Interviewer: How does a small protein grip a surface where oily, aromatic side chains lie among lysines and arginines? That is the problem at this site on the chloroplast ferredoxin-thioredoxin reductase catalytic chain.

The target's sequence is: MKALQASIAYSFPISSPAASPRRFSRVIRAQADPSDKSMEVMRKFSEQFCRKSDTYFCVDKSVTAVVIKGLADHRDTLGAPLCPCRHYDDKEAEAKQGFWNCPCVPMRERKECHCMLFLTPDNDFAGKEQTITLDEIREVTSNM

The starting minibinder, 63 residues long, is: DEEAEDLFYDLVFPGGLYVFNFKSAEEFIEAAREKIRSNPKYRKLFSSRIIERIREIAKEYLQ

Modelled complex:
Amino acid sequence: MKALQASIAYSFPISSPAASPRRFSRVIRAQADPSDKSMEVMRKFSEQFCRKSDTYFCVDKSVTAVVIKGLADHRDTLGAPLCPCRHYDDKEAEAKQGFWNCPCVPMRERKECHCMLFLTPDNDFAGKEQTITLDEIREVTSNM
Amino acid sequence: DEEAEDLFYDLVFPGGLYVFNFKSAEEFIEAAREKIRSNPKYRKLFSSRIIERIREIAKEYLQ
């Protein structure tokens, strides 16, 4: 009864690791929970790029789902799908410049996707799928 | 509408009109008109219906 609310929640709110990923992660994850519109836009975008570039999603759908969520989050927060797998000193400047907006220049020119979102068929991690549904994205990321 | 969607993605990916690098759907459409006009493969698809559908898709990406 008292053990969860004892002193941890109040004595140290900034270090709260979220009482559970579902509940307190929402406060911390507010900017990491993309809108449904951005999720669908980036999901469709990714599927179409696979089809047009003869690339495939990773054998591990969780990789694909996490990256699509990151792109959607950046669409919401930056107005552009800046690659979610890199560190940037100034995300807004990078999103405006566009080099790392998906599909980034390395992917366009050399088919090098550092997120492992778009994999060429000869890549050991390339799966057989060029599609992923919103339900699949939500399912595979619900335990994270 | 499938024709317009397929043309949109042909313009974006092999055509190099990466929609997120444009500041507006109107700017994207101006570039698209020129690319469609200059490519015989797409000339037949240069209709107001197709262009309006492509504008709608671009707006979805750019909000």

Designer: Every structure and outcome here is computed, and none comes from an assay. Each step makes one or more replacements in the running best and is compared with it.

Interviewer: First comes F13H. The binder's Phe13, in helix 1, lies against the target's Phe45, Gln48, Phe49, Lys52 and Pro103. Does this strengthen or weaken the complex?

Designer: It is predicted to weaken it, and the variant has no reliable placement. In this starting arrangement, the smaller, more polar histidine may fill the space beside the target's phenylalanines less well.

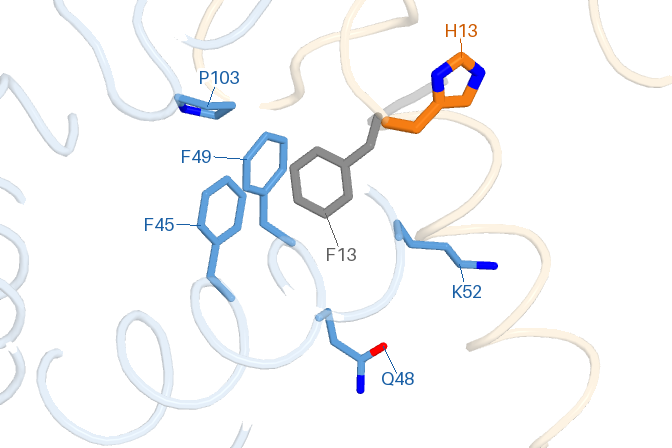
F13H is laid onto the earlier pose near target Phe45, Phe49 and Lys52, with the old side chain gray, the new one orange and target residues blue. These views use one predicted model apiece and draw its polar contacts as dashes; the text goes by what most predictions agree on, which may be fewer bonds.

Interviewer: The binder's Ile51, in helix 4, makes no lasting contact with the target. Does I51L tend to improve or spoil binding?

Designer: It seems to do neither in the prediction. Leucine, similarly oily, also stays clear of the target, so we keep the starting design.

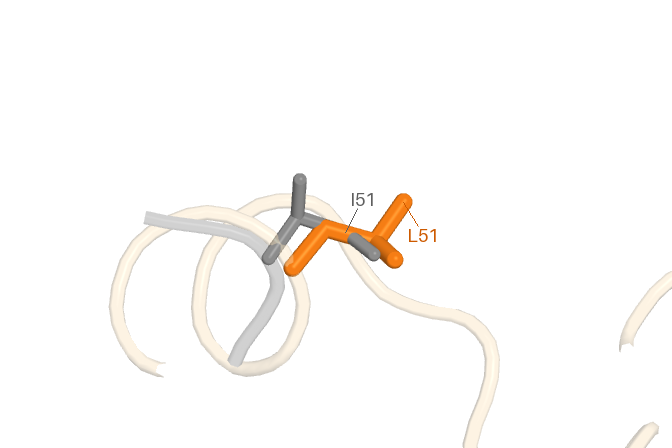
I51L is shown with no target residue close enough to draw.

Interviewer: Next is F20K+E60A. The binder's loop residue Phe20 rests on the target's Met42, Phe45 and Pro81, and its Glu60, in helix 4, makes a backbone hydrogen bond to target Arg75. Is recognition compromised?

Designer: Yes, severely, by prediction, and the binding mode becomes uncertain. A charged lysine probably suits that oily patch poorly, but the two replacements cannot be separated.

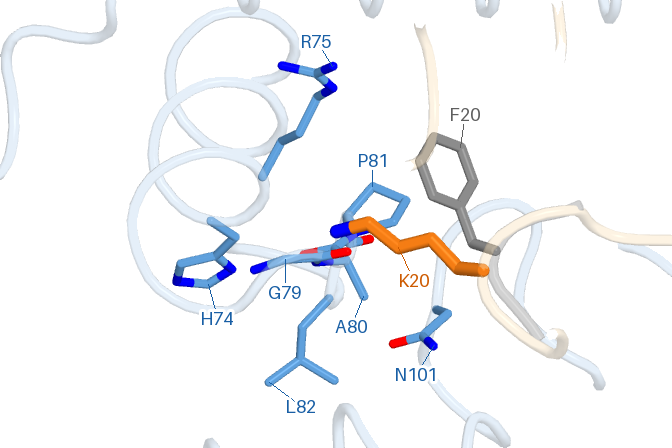
F20K is laid onto the earlier pose near target Arg75, Pro81 and Asn101.

Interviewer: The binder's Tyr61, in helix 4, covers target Val41 and Phe45, with a backbone hydrogen bond to Arg75. Does Y61K strengthen or weaken the complex?

Designer: It greatly weakens the modelled complex, leaving no dependable pose. Tyrosine's ring presumably fits that nonpolar surface, whereas lysine brings positive charge near the target's Lys44 and Arg75.

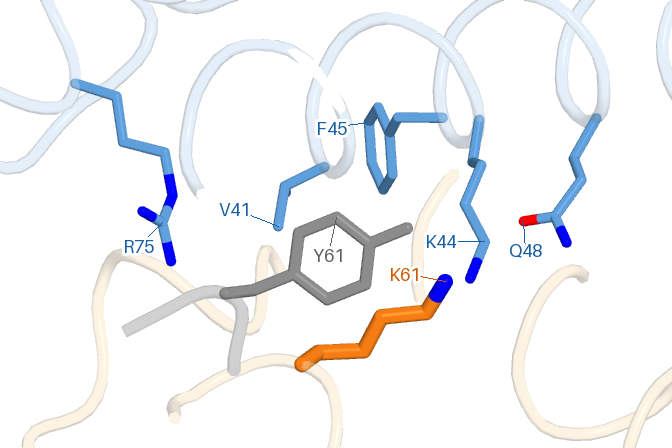
Y61K is shown with target Val41, Lys44, Phe45 and Arg75.

Interviewer: F20W enlarges the binder's ring on target Met42, Phe45 and Pro81. Does it improve or spoil binding?

Designer: Neither, as computed. Tryptophan keeps those contacts and adds a hydrogen bond to the backbone of target Cys102. There seems to be room for it but no clear reward, so Phe20 stays.

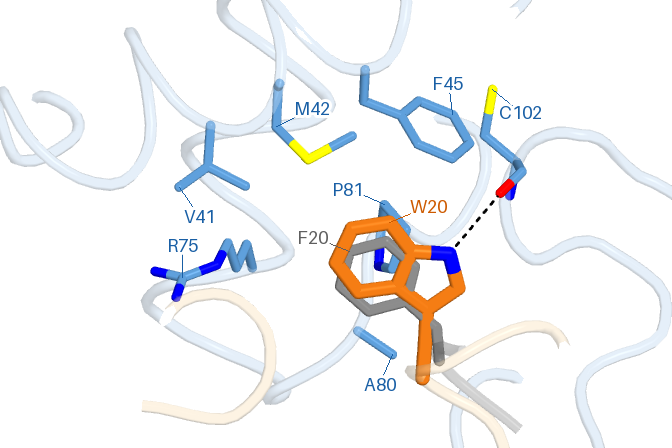
F20W is shown with target Met42, Phe45, Pro81 and Cys102.

Interviewer: F20L+Q63D replaces that same phenylalanine and the binder's last residue, Gln63, which only grazes target Arg75. Does recognition suffer?

Designer: Yes, it is predicted to suffer, and the placement is doubtful. Leucine is oily but lacks a flat face, which may matter here, though the aspartate could contribute too.

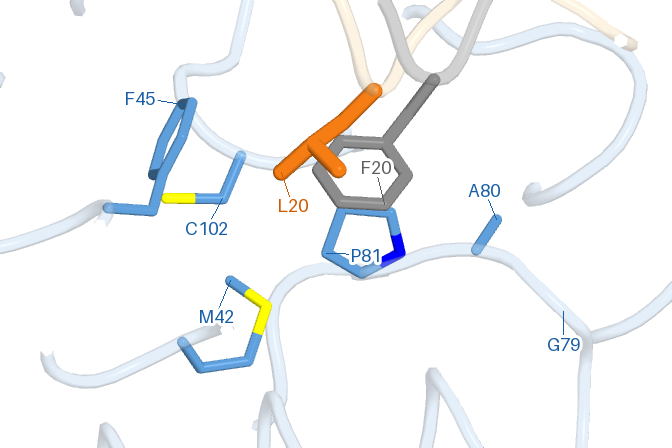
F20L is shown with target Met42, Phe45 and Pro81.

Interviewer: F13A+Y61W changes the binder's rings on target Phe45 and Phe49, and on Val41 and Phe45, respectively. Is the complex stronger or weaker?

Designer: Far weaker in the prediction, with no trustworthy arrangement. Alanine may leave a gap and tryptophan may crowd its neighbours, but either could be responsible.

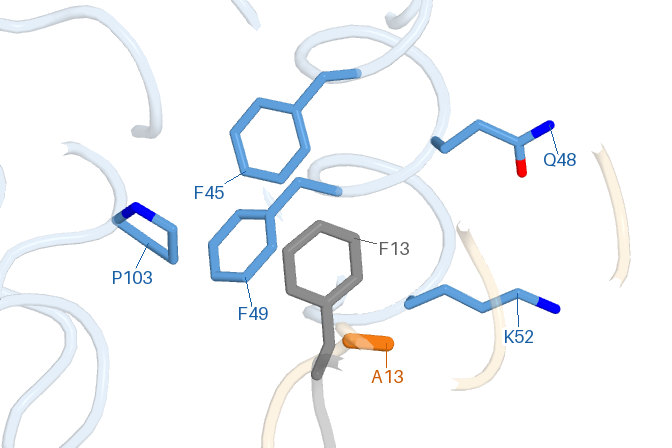
F13A is shown with target Phe45, Phe49, Lys52 and Pro103.

Interviewer: Back at the binder's Phe20, on target Met42, Phe45 and Pro81, does F20H improve or spoil binding?

Designer: It seems to do neither in the model, and we keep phenylalanine. Histidine retains only the contact with target Pro81, suggesting that a flat ring against that proline may suffice.

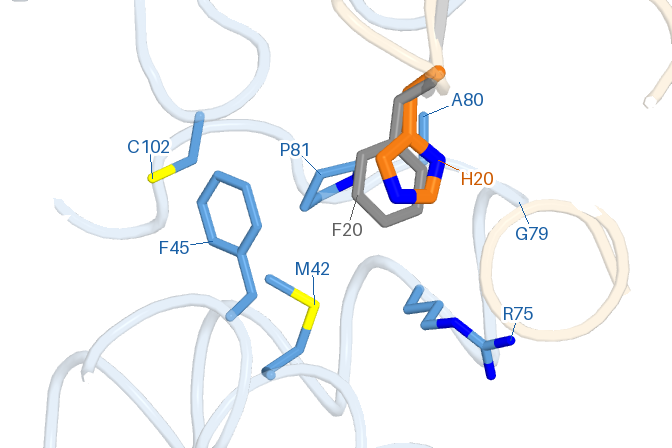
F20H is shown with target Met42, Phe45 and Pro81.

Interviewer: F20N puts an amide on the same patch. Does it compromise recognition?

Designer: Yes, predicted recognition falls sharply, and no convincing pose remains. Since histidine is tolerated, polarity alone is an unlikely explanation, and the missing ring is a better one.

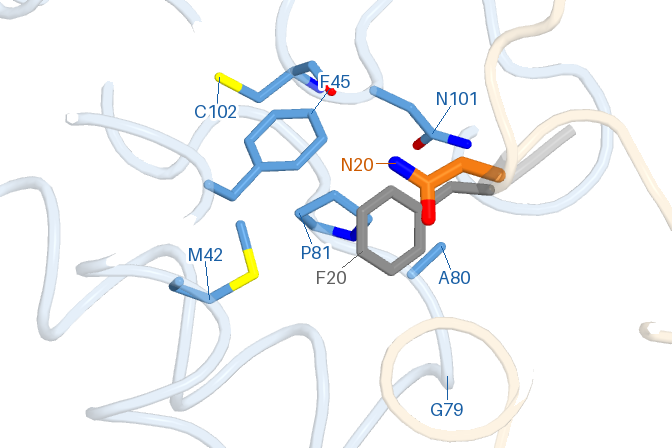
F20N is laid onto the earlier pose near target Met42, Phe45 and Pro81.

Interviewer: The binder's Tyr9, in helix 1, leans on target Gln48 and Lys52. Does Y9W strengthen or weaken the complex?

Designer: It strengthens the predicted complex and becomes the running best. Tryptophan keeps both contacts and reaches target Phe45, probably burying more nonpolar surface. Elsewhere, the binder's Glu60 gains a salt bridge to target Lys44, while its Asp6 loses one to target Lys52.

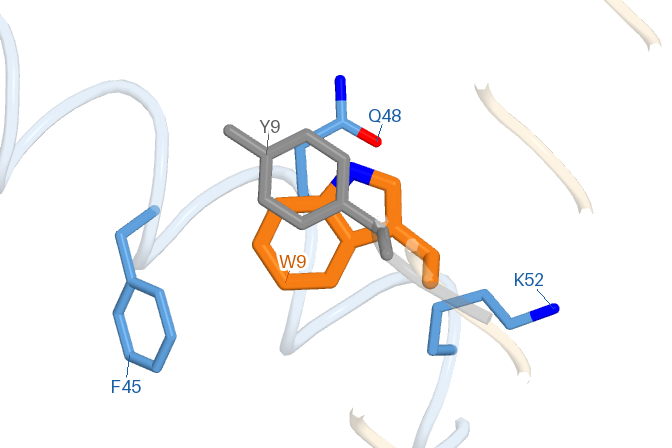
Y9W is shown with target Phe45, Gln48 and Lys52.

Interviewer: E60H removes the binder's acid from that new bridge with target Lys44. Does it improve or spoil binding?

Designer: Neither, by computation, so Glu60 stays. Histidine settles against target Val41, the binder's Asp6 regains target Lys52, and its Gln63 makes a backbone hydrogen bond to target Lys37. These may offset the lost bridge.

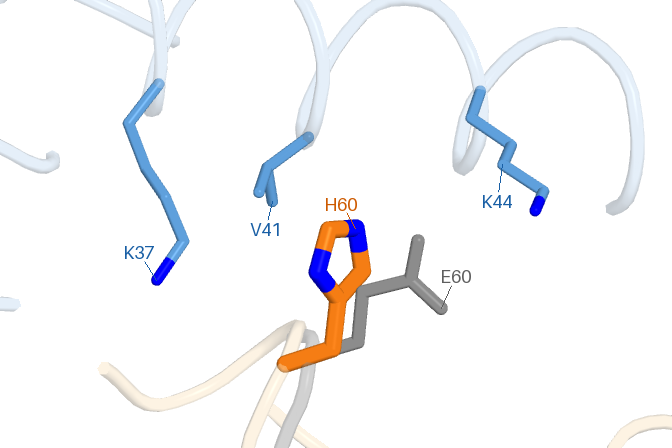
E60H is shown with target Lys37, Val41 and Lys44.

Interviewer: Now F13E+Q63N. In the running best, Phe13 touches target Phe49, Lys52 and Ser53, and Gln63 brushes target Lys37 and Arg75. Is recognition compromised?

Designer: No, predicted recognition is about the same, and neither replacement is kept. Glutamate holds the same neighbours, and asparagine makes a backbone hydrogen bond to target Arg75. With Trp9 present, binder position 13 sits off target Phe45 and may depend less on a ring, though the asparagine could mask a cost.

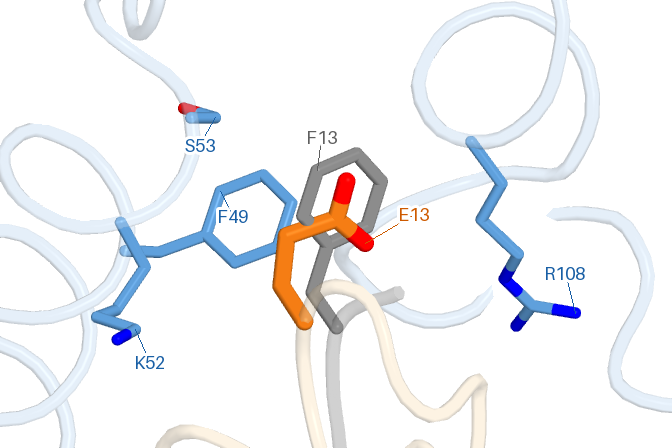
F13E is shown with target Phe49, Lys52, Ser53 and Arg108.

Interviewer: Q63R again replaces the binder's glutamine at the fringe of target Lys37 and Arg75. Stronger or weaker?

Designer: Weaker, as modelled. The arginine only skims target Arg75, and its positive charge is probably unwelcome between two basic residues.

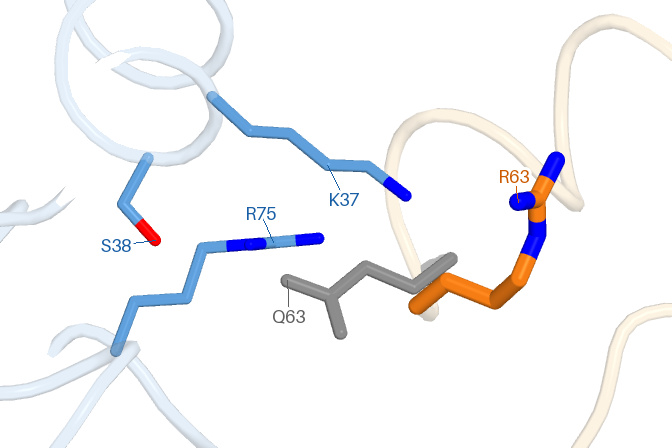
Q63R is shown with target Lys37, Ser38 and Arg75.

Interviewer: Y61L+L62D changes the binder's ring on target Val41 and Phe45, plus its helix neighbour, which hardly meets target Arg75. Does this improve or spoil binding?

Designer: It tends to spoil predicted binding. Leucine keeps target Val41 and the backbone bond to Arg75 but loses Phe45, and the aspartate gains nothing. The binder's Glu60 loses its bridge, although its Asp6 regains target Lys52 and its Phe13 shifts from target Ser53 to Phe45 and Pro103. The lost ring is a plausible cause, but it is not isolated.

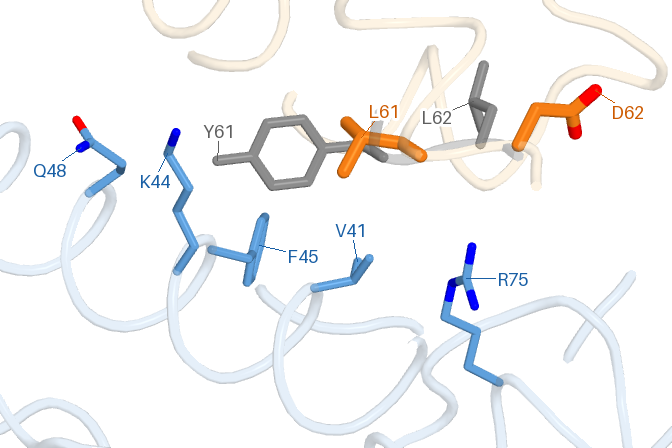
Y61L+L62D is shown with target Val41, Phe45 and Arg75.

Interviewer: The binder's Pro14, in helix 1, has no persistent contact with the target. Does P14F compromise recognition?

Designer: No, predicted recognition improves greatly, making this the running best. Phenylalanine lies against target Lys52, whose long side chain can suit a ring. The binder's Phe13 trades target Ser53 for Phe45 and Gln48, and its Asp6 bridges to Lys52 again, while binder Tyr18 and Asn21 lose target Pro103 and Asn101, respectively. Removing proline may also let the helix end sit better.

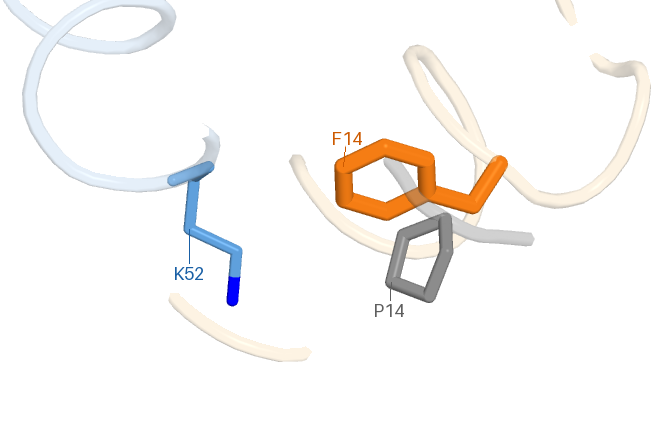
P14F is shown with target Lys52.

Interviewer: Consider D6T+E60D. The binder's Asp6 pairs with target Lys52, while its Glu60 pairs with target Lys44 and makes a backbone hydrogen bond to Lys37. Does the complex strengthen or weaken?

Designer: It weakens in the prediction. Threonine scarcely reaches target Lys52, and the shorter aspartate keeps only the backbone bond. Losing both bridges probably costs something, though their shares are unknown.

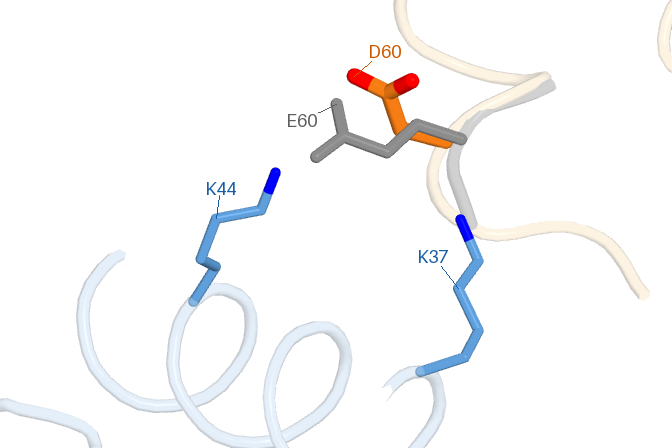
E60D is shown with target Lys37 and Lys44.

Interviewer: I51L+R53E changes two residues in the binder's helix 4, neither in regular contact with the target. Is binding improved or spoiled?

Designer: It is predicted to improve, and the pair joins the running best. Both positions remain off the interface, so contacts don't explain it. A more negative binder might suit this basic site, but although I51L alone was neutral earlier, R53E has no separate test.

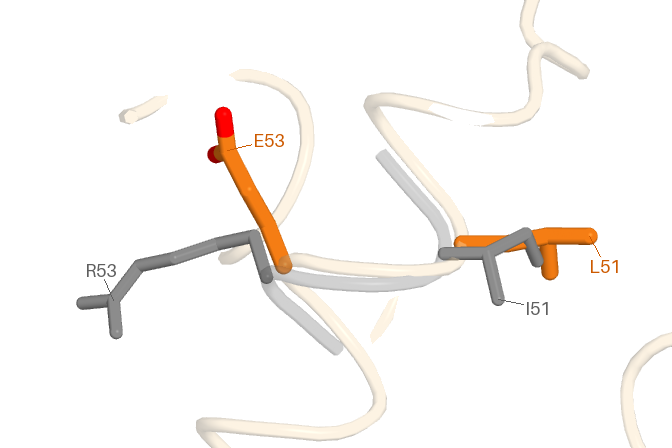
I51L+R53E is shown with no target residue near enough to draw.

Interviewer: Take D6E+W9S. The binder's Asp6 now bridges to target Arg51 and Lys52, and its Trp9 covers target Phe45, Gln48 and Lys52. Does recognition suffer?

Designer: Yes, heavily, as computed, and the pose becomes unreliable. Glutamate preserves the charge while serine gives up a large ring, so I suspect the serine, without proof.

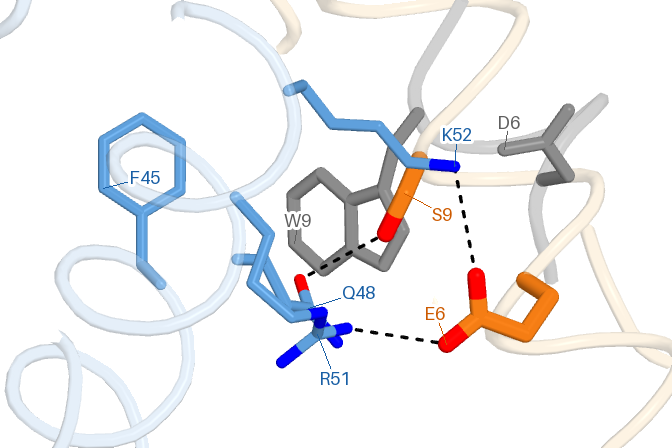
D6E+W9S is shown with target Phe45, Gln48, Arg51 and Lys52.

Interviewer: In D10A+F20L, the binder's Asp10, in helix 1, starts out bridged to target Lys52, and its Phe20 touches target Val41, Met42, Phe45 and Pro81. Stronger or weaker?

Designer: Much weaker by prediction, with no credible placement. A charge partner and a ring disappear together, and either loss may matter.

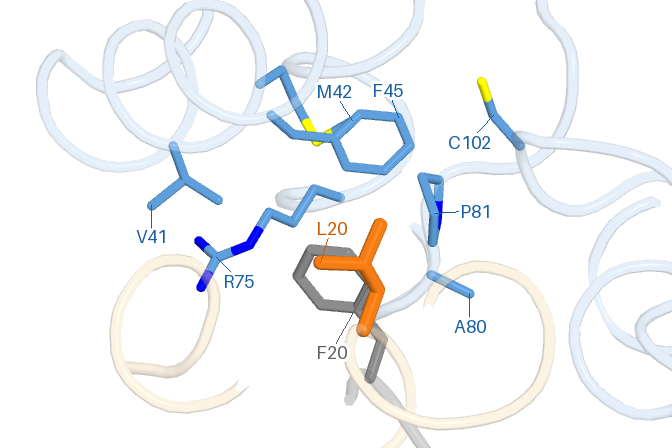
F20L is shown with target Val41, Met42, Phe45 and Pro81.

Interviewer: Which design comes out best overall?

Designer: The one carrying Y9W+P14F+I51L+R53E. Its predicted binding is far better than the start's, and its interface is modelled with confidence.

Its sequence is: DEEAEDLFWDLVFFGGLYVFNFKSAEEFIEAAREKIRSNPKYRKLFSSRILEEIREIAKEYLQ

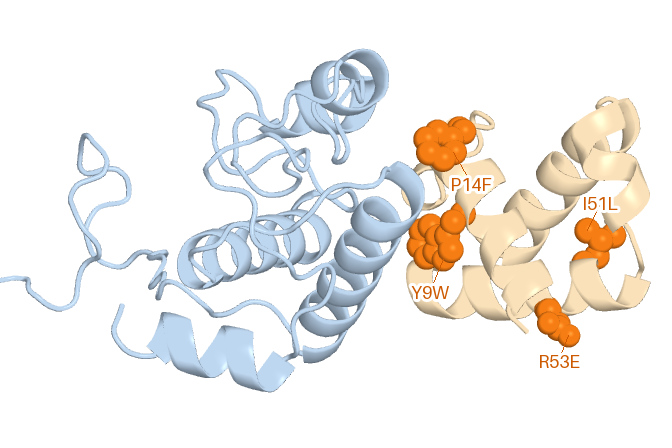
The final complex is shown with the target pale blue, the binder pale orange and the side chains that differ from the start as orange spheres.

Interviewer: So what does this target want from a binder?

Designer: The predictions favor aromatic rings around the target's Phe45, supplied by the binder's Trp9, Phe13, Phe20 and Tyr61. Tryptophan beats tyrosine at binder position 9, and phenylalanine beats proline at 14, beside target Lys52. Position 20 accepts phenylalanine, tryptophan or histidine, while no variant replacing Tyr61 holds up. Position 13 is less strict, tolerating glutamate in one paired change. The binder's Tyr18 also meets target Pro81, Asn101 and Cys102, but is never varied.

Around the rings, the predictions favor acids, with the binder's Asp6 and Asp10 facing target Lys52 and its Glu60 facing target Lys44. That evidence comes from paired changes, and histidine also serves at 60. They argue against positive charge at binder positions 61 and 63, histidine at 13 in the starting design, and giving up the ring at 9, 20 or 61.